Side-chain variants of a minibinder against an iron-sulfur cluster assembly protein

The site addressed on this iron-sulfur cluster assembly protein is made mostly of loops and is crowded with aspartate and glutamate. Such a surface is well solvated and offers few large nonpolar side chains to bury, so a binder has to compensate for the water it displaces from carboxylates and exposed backbone. The binder examined here is a 66-residue minibinder that presents two helices to the site.

Target sequence: MGLGSDMYRQQILDHYKNPRNYGELEDPDIEHVGENPMCGDTIKMFVQLEDDGDTIERVRFVGDGCAISQASASMLSGELQGKSLDTVEEMDRDDVVEMLGVELSPMRIKCAVLAEKVAQDGIALHNGEEIDIEKTQTE

Starting binder sequence: PSEEELRDFERRFRRALRGAFIRALRYLEKNRHKGFSPEEIRGVFAMFLGQAERRMARRFRQEFLN

Predicted structure:
Amino acid sequence: MGLGSDMYRQQILDHYKNPRNYGELEDPDIEHVGENPMCGDTIKMFVQLEDDGDTIERVRFVGDGCAISQASASMLSGELQGKSLDTVEEMDRDDVVEMLGVELSPMRIKCAVLAEKVAQDGIALHNGEEIDIEKTQTE
Amino acid sequence: PSEEELRDFERRFRRALRGAFIRALRYLEKNRHKGFSPEEIRGVFAMFLGQAERRMARRFRQEFLN
Repeated sequence: MGLGSDMYRQQILDHYKNPRNYGELEDPDIEHVGENPMCGDTIKMFVQLEDDGDTIERVRFVGDGCAISQASASMLSGELQGKSLDTVEEMDRDDVVEMLGVELSPMRIKCAVLAEKVAQDGIALHNGEEIDIEKTQTE
Repeated sequence: PSEEELRDFERRFRRALRGAFIRALRYLEKNRHKGFSPEEIRGVFAMFLGQAERRMARRFRQEFLN
């Protein structure tokens, strides 16, 4: 393991302790919550769209859980701004894992991708798509 | 608000409505196999146009009414 791995671990810890875009948005265009029941992670995302209704203007989130899930939400909240809804829906889980930059066990991968899935599911609901969503949500 | 601010907001609102209309049309095309009734078609337009209307009402309040 080289200096690059230590840098990514330090970024994760920084985003965990100092989450970017943390908090709620009043009257968001998209609001969706998800959880990882096995790890106890919870993430709620708020998206404000530009006038065109297609480009993400601002993202905020609130949540609780392990460092991986919260840091992922923090990093993703910055990455989503300026992207189109289609672009976010097309994001690969590998993109999020690569963003974190560390090797993850299969269980930790579920923590890492929670924020992305919350964003993608929120967009799908916004677009009128029918998706199966967890009925037990914690606010 | 000034006349120029109102004209600018009107142009933005038109763009938002056009975008919503296009999204509604794409939804109907993607799901055409469902055989939409006229009432269901109206509901699809109401959903997408309603999203744009709510967004632009929020912006109007924020920009001009606080």

All structures and binding outcomes described here come from computational prediction, and none is measured. Each trial applies one or more mutations to the working design, meaning the best binder sequence up to that point, and is compared with it.

1. D8E is predicted to be neutral, and the starting sequence remains the working design. Binder position 8 lies in helix 1, where neither aspartate nor glutamate makes a lasting contact with the target. The mutation keeps the charge and adds only a methylene group away from the interface, which is consistent with the lack of effect.

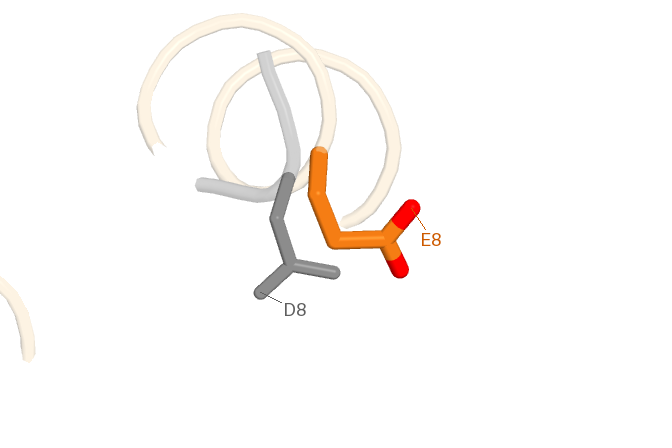
D8E, with no target residue near enough to be drawn; close-ups show the old side chain in gray, the new one in orange and target residues in blue. Only one of the repeated predictions is pictured each time, with dashes for its possible hydrogen bonds; only those that persist from model to model count as bonds in the text.

2. K30R comes out about level in the prediction and is not kept. Lys30, in binder helix 1, forms a salt bridge with target Glu129, whereas arginine only grazes that residue. Since the bridge goes at no evident cost, this particular pairing probably contributes little, at least while the position stays positive.

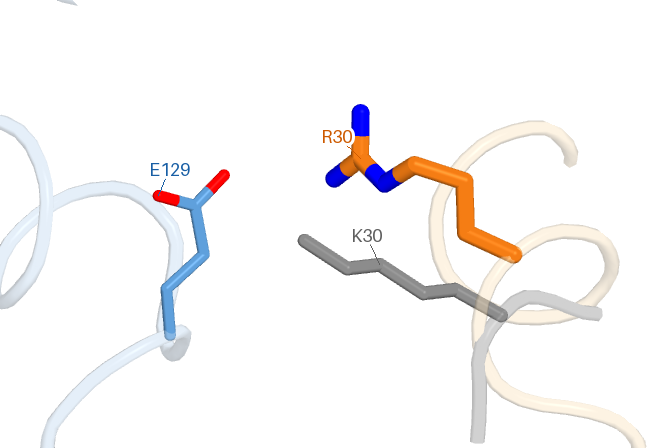
K30R beside target Glu129.

3. R58W gives a poorer predicted binder, so Arg58 stays. This arginine in binder helix 2 lies against target Asp27, hydrogen-bonds to its backbone and forms a salt bridge with target Asp29. The tryptophan variant cannot be placed reliably on the target, leaving its contacts unknown. A plausible cause is that a rigid, neutral indole cannot replace a flexible cation between acidic residues.

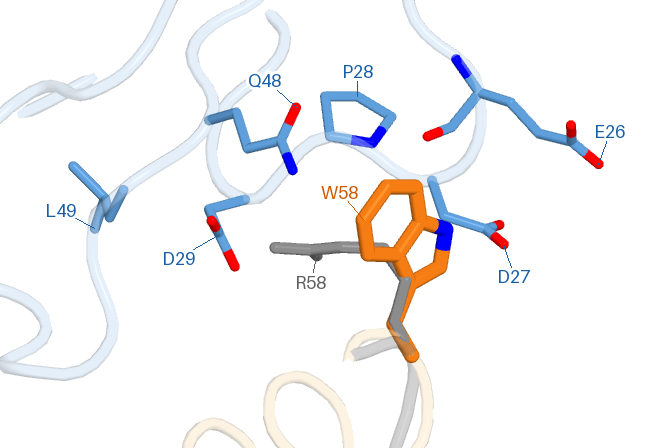
R58W, overlaid on the working design's pose, with target Glu26, Asp27, Pro28, Asp29, Gln48 and Leu49.

4. F48L comes out behind in the prediction and is set aside. Phe48, in binder helix 2, rests against target Asn127, and the model gives no dependable arrangement for the leucine variant. Leucine is still hydrophobic, which suggests that the size or flat face of the ring matters, either against the target or within the binder.

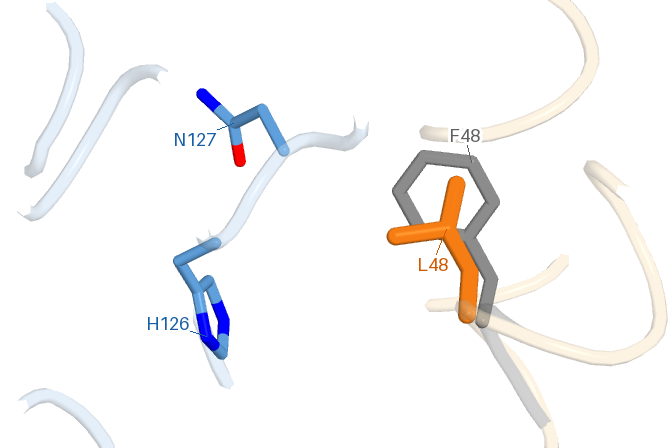
F48L near target His126 and Asn127.

5. R23D is predicted to be strongly deleterious, and the working design is unchanged. Arg23, in binder helix 1, donates a hydrogen bond to the backbone of target Gly53. With aspartate, the binding geometry becomes uncertain. The short carboxylate cannot act as that donor, and it is probably repelled by target Asp52 and Asp54, which flank the glycine.

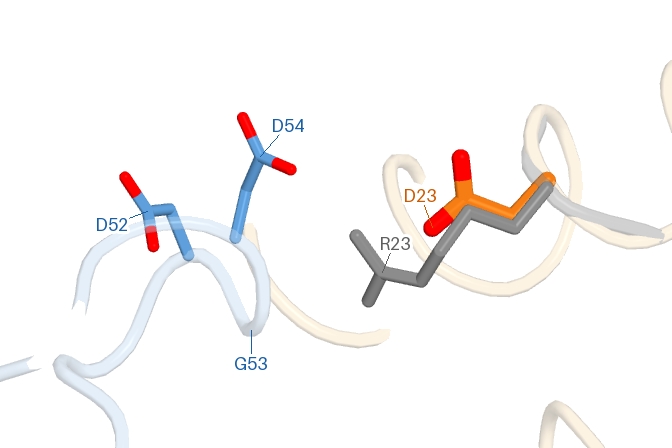
R23D, superimposed on the working design's pose, with target Asp52, Gly53 and Asp54.

6. G19L is expected to be a much stronger binder and becomes the working design. Gly19, in binder helix 1, has no persistent contact with the target, while leucine reaches across and packs against target Asp52. Binder Arg59 also gains packing against target Glu50. Leucine probably fills an empty space beside the acidic loop, since even a charged residue offers backbone and aliphatic atoms to lean on. It also favors a helix far more than glycine does, and the trial does not separate these effects.

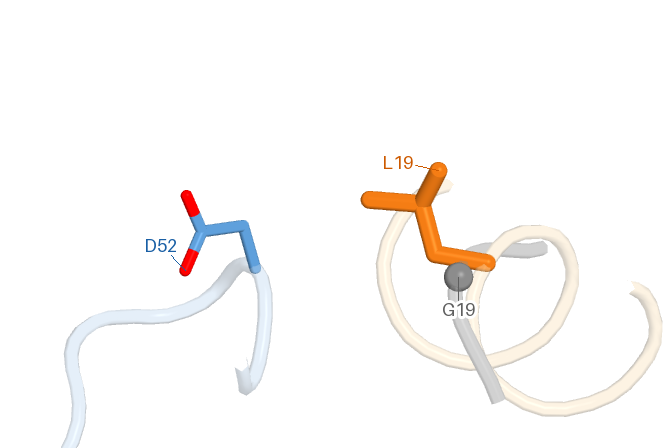
G19L next to target Asp52.

7. F48I falls far behind the new working design in the prediction, and Phe48 is retained. The binder's phenylalanine contacts target Asn127, but no trustworthy placement emerges for the isoleucine variant. Both aliphatic replacements therefore fare poorly, supporting a preference for the aromatic ring. Branching at the beta carbon may add a penalty in a helix, although leucine and isoleucine are tested in different backgrounds.

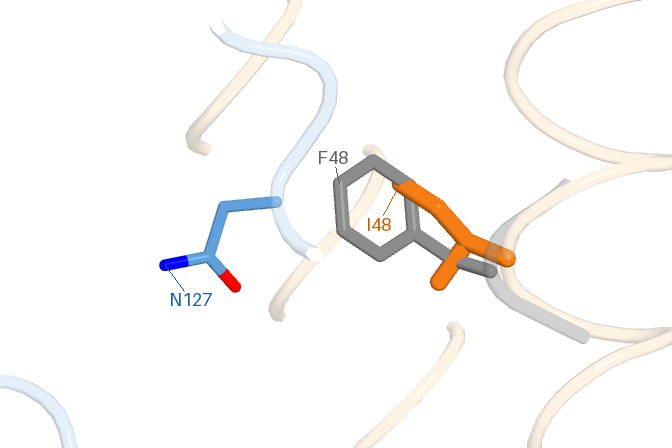
F48I, overlaid on the working design's pose, with target Asn127.

8. F21E+Y27R yields a better predicted binder, and both helix 1 mutations are carried forward. Binder position 21 has no stable target contact before or after. Binder Tyr27 packs against target Gly128 and hydrogen-bonds to its backbone, whereas Arg27 hydrogen-bonds to the backbones of both Asn127 and Gly128. Elsewhere, binder Met47 gains packing against target Asn127, binder Arg61 recovers the salt bridge to target Asp27 seen in the starting design, and binder Arg59 loses its packing against target Glu50. A guanidinium group is well suited to spanning neighboring carbonyls, but neither mutation is tested alone, so the gain belongs to the pair.

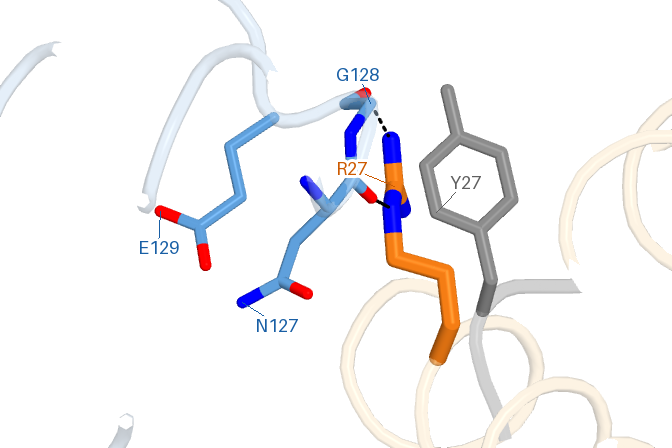
Y27R with target Asn127, Gly128 and Glu129.

9. R59K is predicted to be beneficial and joins the working design. Arg59, in binder helix 2, hydrogen-bonds to the backbone of target Leu49 and forms salt bridges with target Asp51 and Glu57. Lysine keeps the Leu49 and Glu57 interactions, gives up the bridge to Asp51, and packs along target Glu50 and Asp51. The slimmer cation may fit this loop more closely, enough to outweigh the lost ion pair.

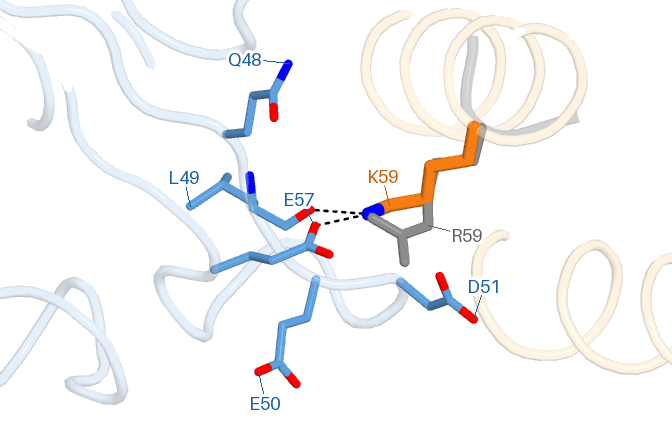
R59K among target Gln48, Leu49, Glu50, Asp51 and Glu57.

10. R55G+K59V is expected to be a much weaker binder and is discarded. Arg55, in binder helix 2, packs against target Asp29 and Leu49 and hydrogen-bonds to the backbones of target Glu50 and Asp51. One turn along, binder Lys59 engages the same stretch and target Glu57. The variant's position on the target is unresolved, but neither glycine nor valine supplies a charge or a side-chain donor, and glycine may loosen the helix. The share of each mutation is unknown.

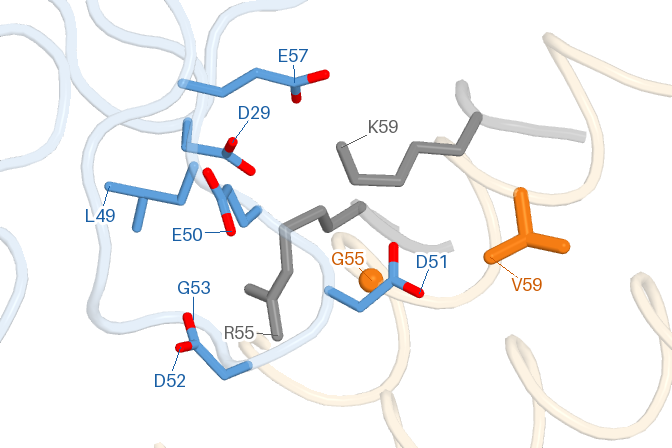
R55G+K59V, laid over the working design's pose, with target Asp29, Leu49 through Gly53, and Glu57.

11. R58E makes a far poorer predicted binder, so Arg58 again stays. In the working design, this binder residue packs against target Asp27 and Gln48, bonds to the Asp27 backbone and pairs with target Asp29. The glutamate variant has no reliable modelled pose, though a carboxylate here would presumably be repelled by both aspartates. Together with R58W, this points to a need for a positive hydrogen-bond donor.

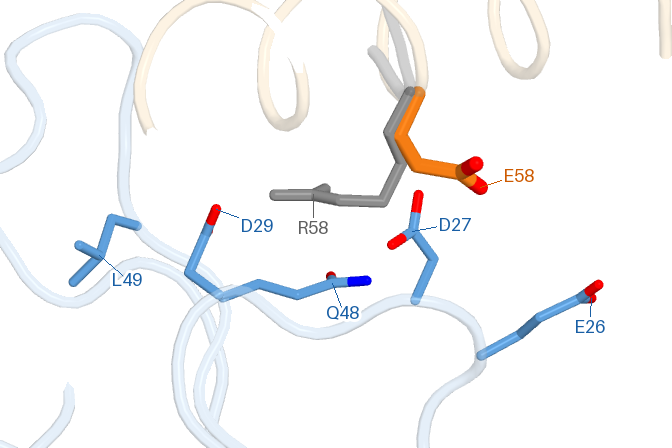
R58E, superimposed on the working design's pose, with target Glu26, Asp27, Asp29, Gln48 and Leu49.

12. R23K+M56Q comes out behind in the prediction, and neither mutation is adopted. Binder Arg23 at this stage packs against target Gly53, while lysine hydrogen-bonds to that residue's backbone. In binder helix 2, the packing of Met56 against target Asp51 likewise gives way to a hydrogen bond from glutamine. Exposed hydrogen bonds compete with water and may not repay the lost packing, but the contacts do not show which mutation is responsible.

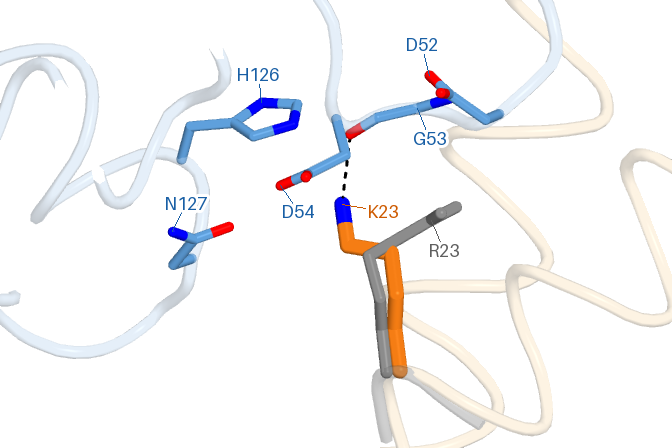
R23K with target Asp52, Gly53, Asp54, His126 and Asn127.

13. Q62N is predicted to be neutral and is not carried forward. Gln62, in binder helix 2, only brushes target Glu26 and Gln48, and the shorter asparagine makes no sustained contact. These marginal contacts appear to add little.

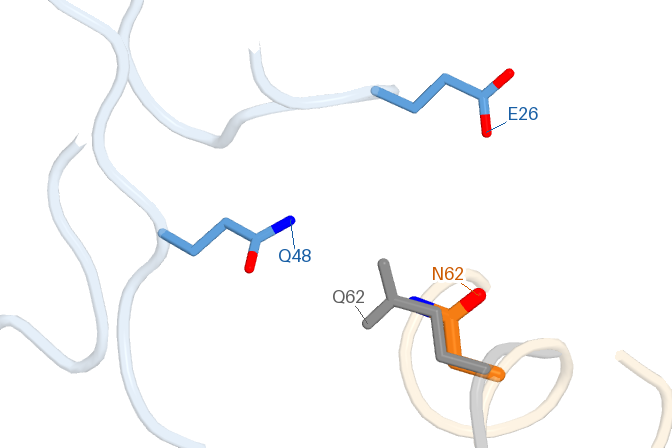
Q62N near target Glu26 and Gln48.

14. A16K+L19N is predicted to be strongly deleterious, and the working design stands. In binder helix 1, Ala16 lightly touches target Asp51 and Leu19 rests on target Asp52. The variant's modelled complex is too uncertain to assign contacts. Replacing leucine with a polar residue of low helix propensity could undo the gain from trial 6, while lysine might crowd the loop despite its complementary charge. Either or both could account for the loss.

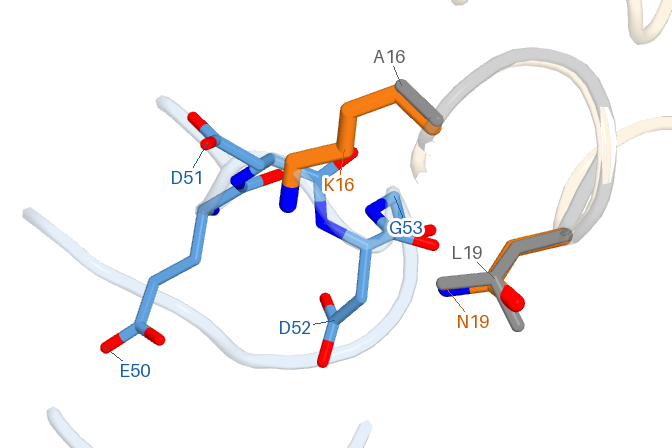
A16K+L19N, overlaid on the working design's pose, with target Glu50, Asp51, Asp52 and Gly53.

15. R12V+R15E comes out far behind in the prediction and is dropped. In binder helix 1, the salt bridge from Arg12 to target Asp51 is reduced to packing by valine, while position 15 has no regular target contact in either form. Binder Lys59 now pairs with target Asp51 but loses its backbone bond to target Leu49 and its packing against target Glu50. Binder Arg55 also loses its bond to the Asp51 backbone. The penalty may reflect this disturbance of helix 2, the substantial loss of positive charge near an acidic surface, or both.

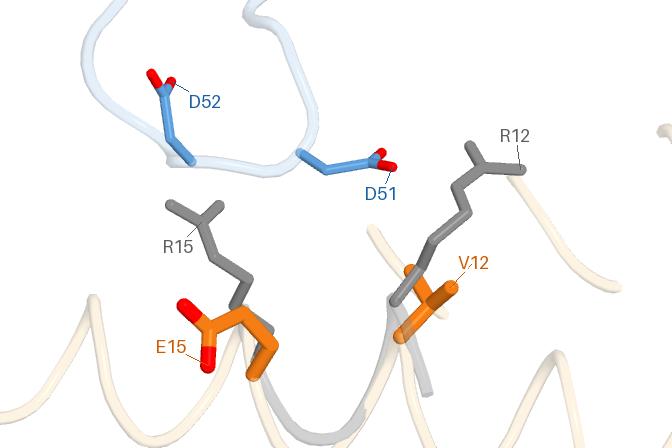
R12V+R15E beside target Asp51 and Asp52.

16. R55V is expected to be a weaker binder, and Arg55 is retained. Valine preserves the packing against target Asp29 and Leu49 but cannot make the arginine's hydrogen bonds to the backbones of target Glu50 and Asp51. Other contacts shift as well. Binder Arg58 moves its backbone bond from target Asp27 to Leu49, binder Lys59 trades its Leu49 bond for a salt bridge with target Asp51, and binder Arg27 loses its bond to target Gly128. Packing alone thus seems insufficient at position 55.

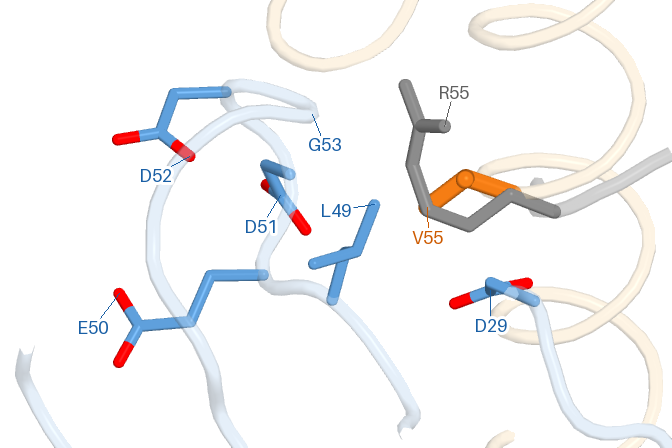
R55V with target Asp29 and Leu49 through Gly53.

The best design of the series is the working design reached in trial 9, which carries G19L+F21E+Y27R+R59K. It is a far better predicted binder than the starting sequence, and its interface is modelled with confidence.

Final binder sequence: PSEEELRDFERRFRRALRLAEIRALRRLEKNRHKGFSPEEIRGVFAMFLGQAERRMARKFRQEFLN

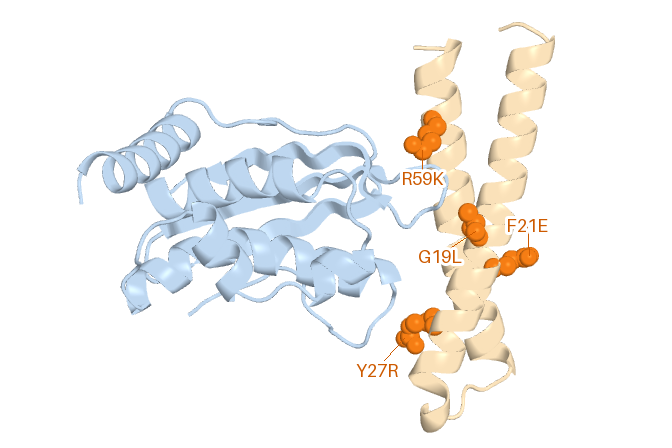
The whole final complex, with the target in pale blue, the binder in pale orange and the side chains that differ from the start as orange spheres.

Against this target, the predictions favor long, positive side chains that can reach backbone carbonyls as well as carboxylates. Binder helix 2 carries much of the interface: Arg55 and Lys59 hold the target segment from Leu49 to Asp51, and Arg58 engages target Asp27 and Asp29. The choice of cation is local, with lysine preferred at binder position 59 and either acceptable at position 30. In helix 1, the favored design has Arg12 at target Asp51, Arg23 at target Gly53 and Arg27 at the backbone of target Asn127 and Gly128, although positions 12 and 27 are tested only in paired mutations. Binder Lys34, Met47, Gln51 and Arg61 also contact the target in the final model, but their importance is untested.

The predictions also favor well-placed nonpolar side chains among these charges, namely leucine at binder position 19 against target Asp52, and phenylalanine over leucine or isoleucine at binder position 48, even though that ring has no steady target contact in the final model. They disfavor acidic residues at binder positions 23 and 58, tryptophan at 58, and valine at 55. With less certainty, because the evidence comes from paired mutations, they also argue against stripping positive charge from positions 12 and 15 and against exchanging the packing of Leu19 or Met56 for a polar amide.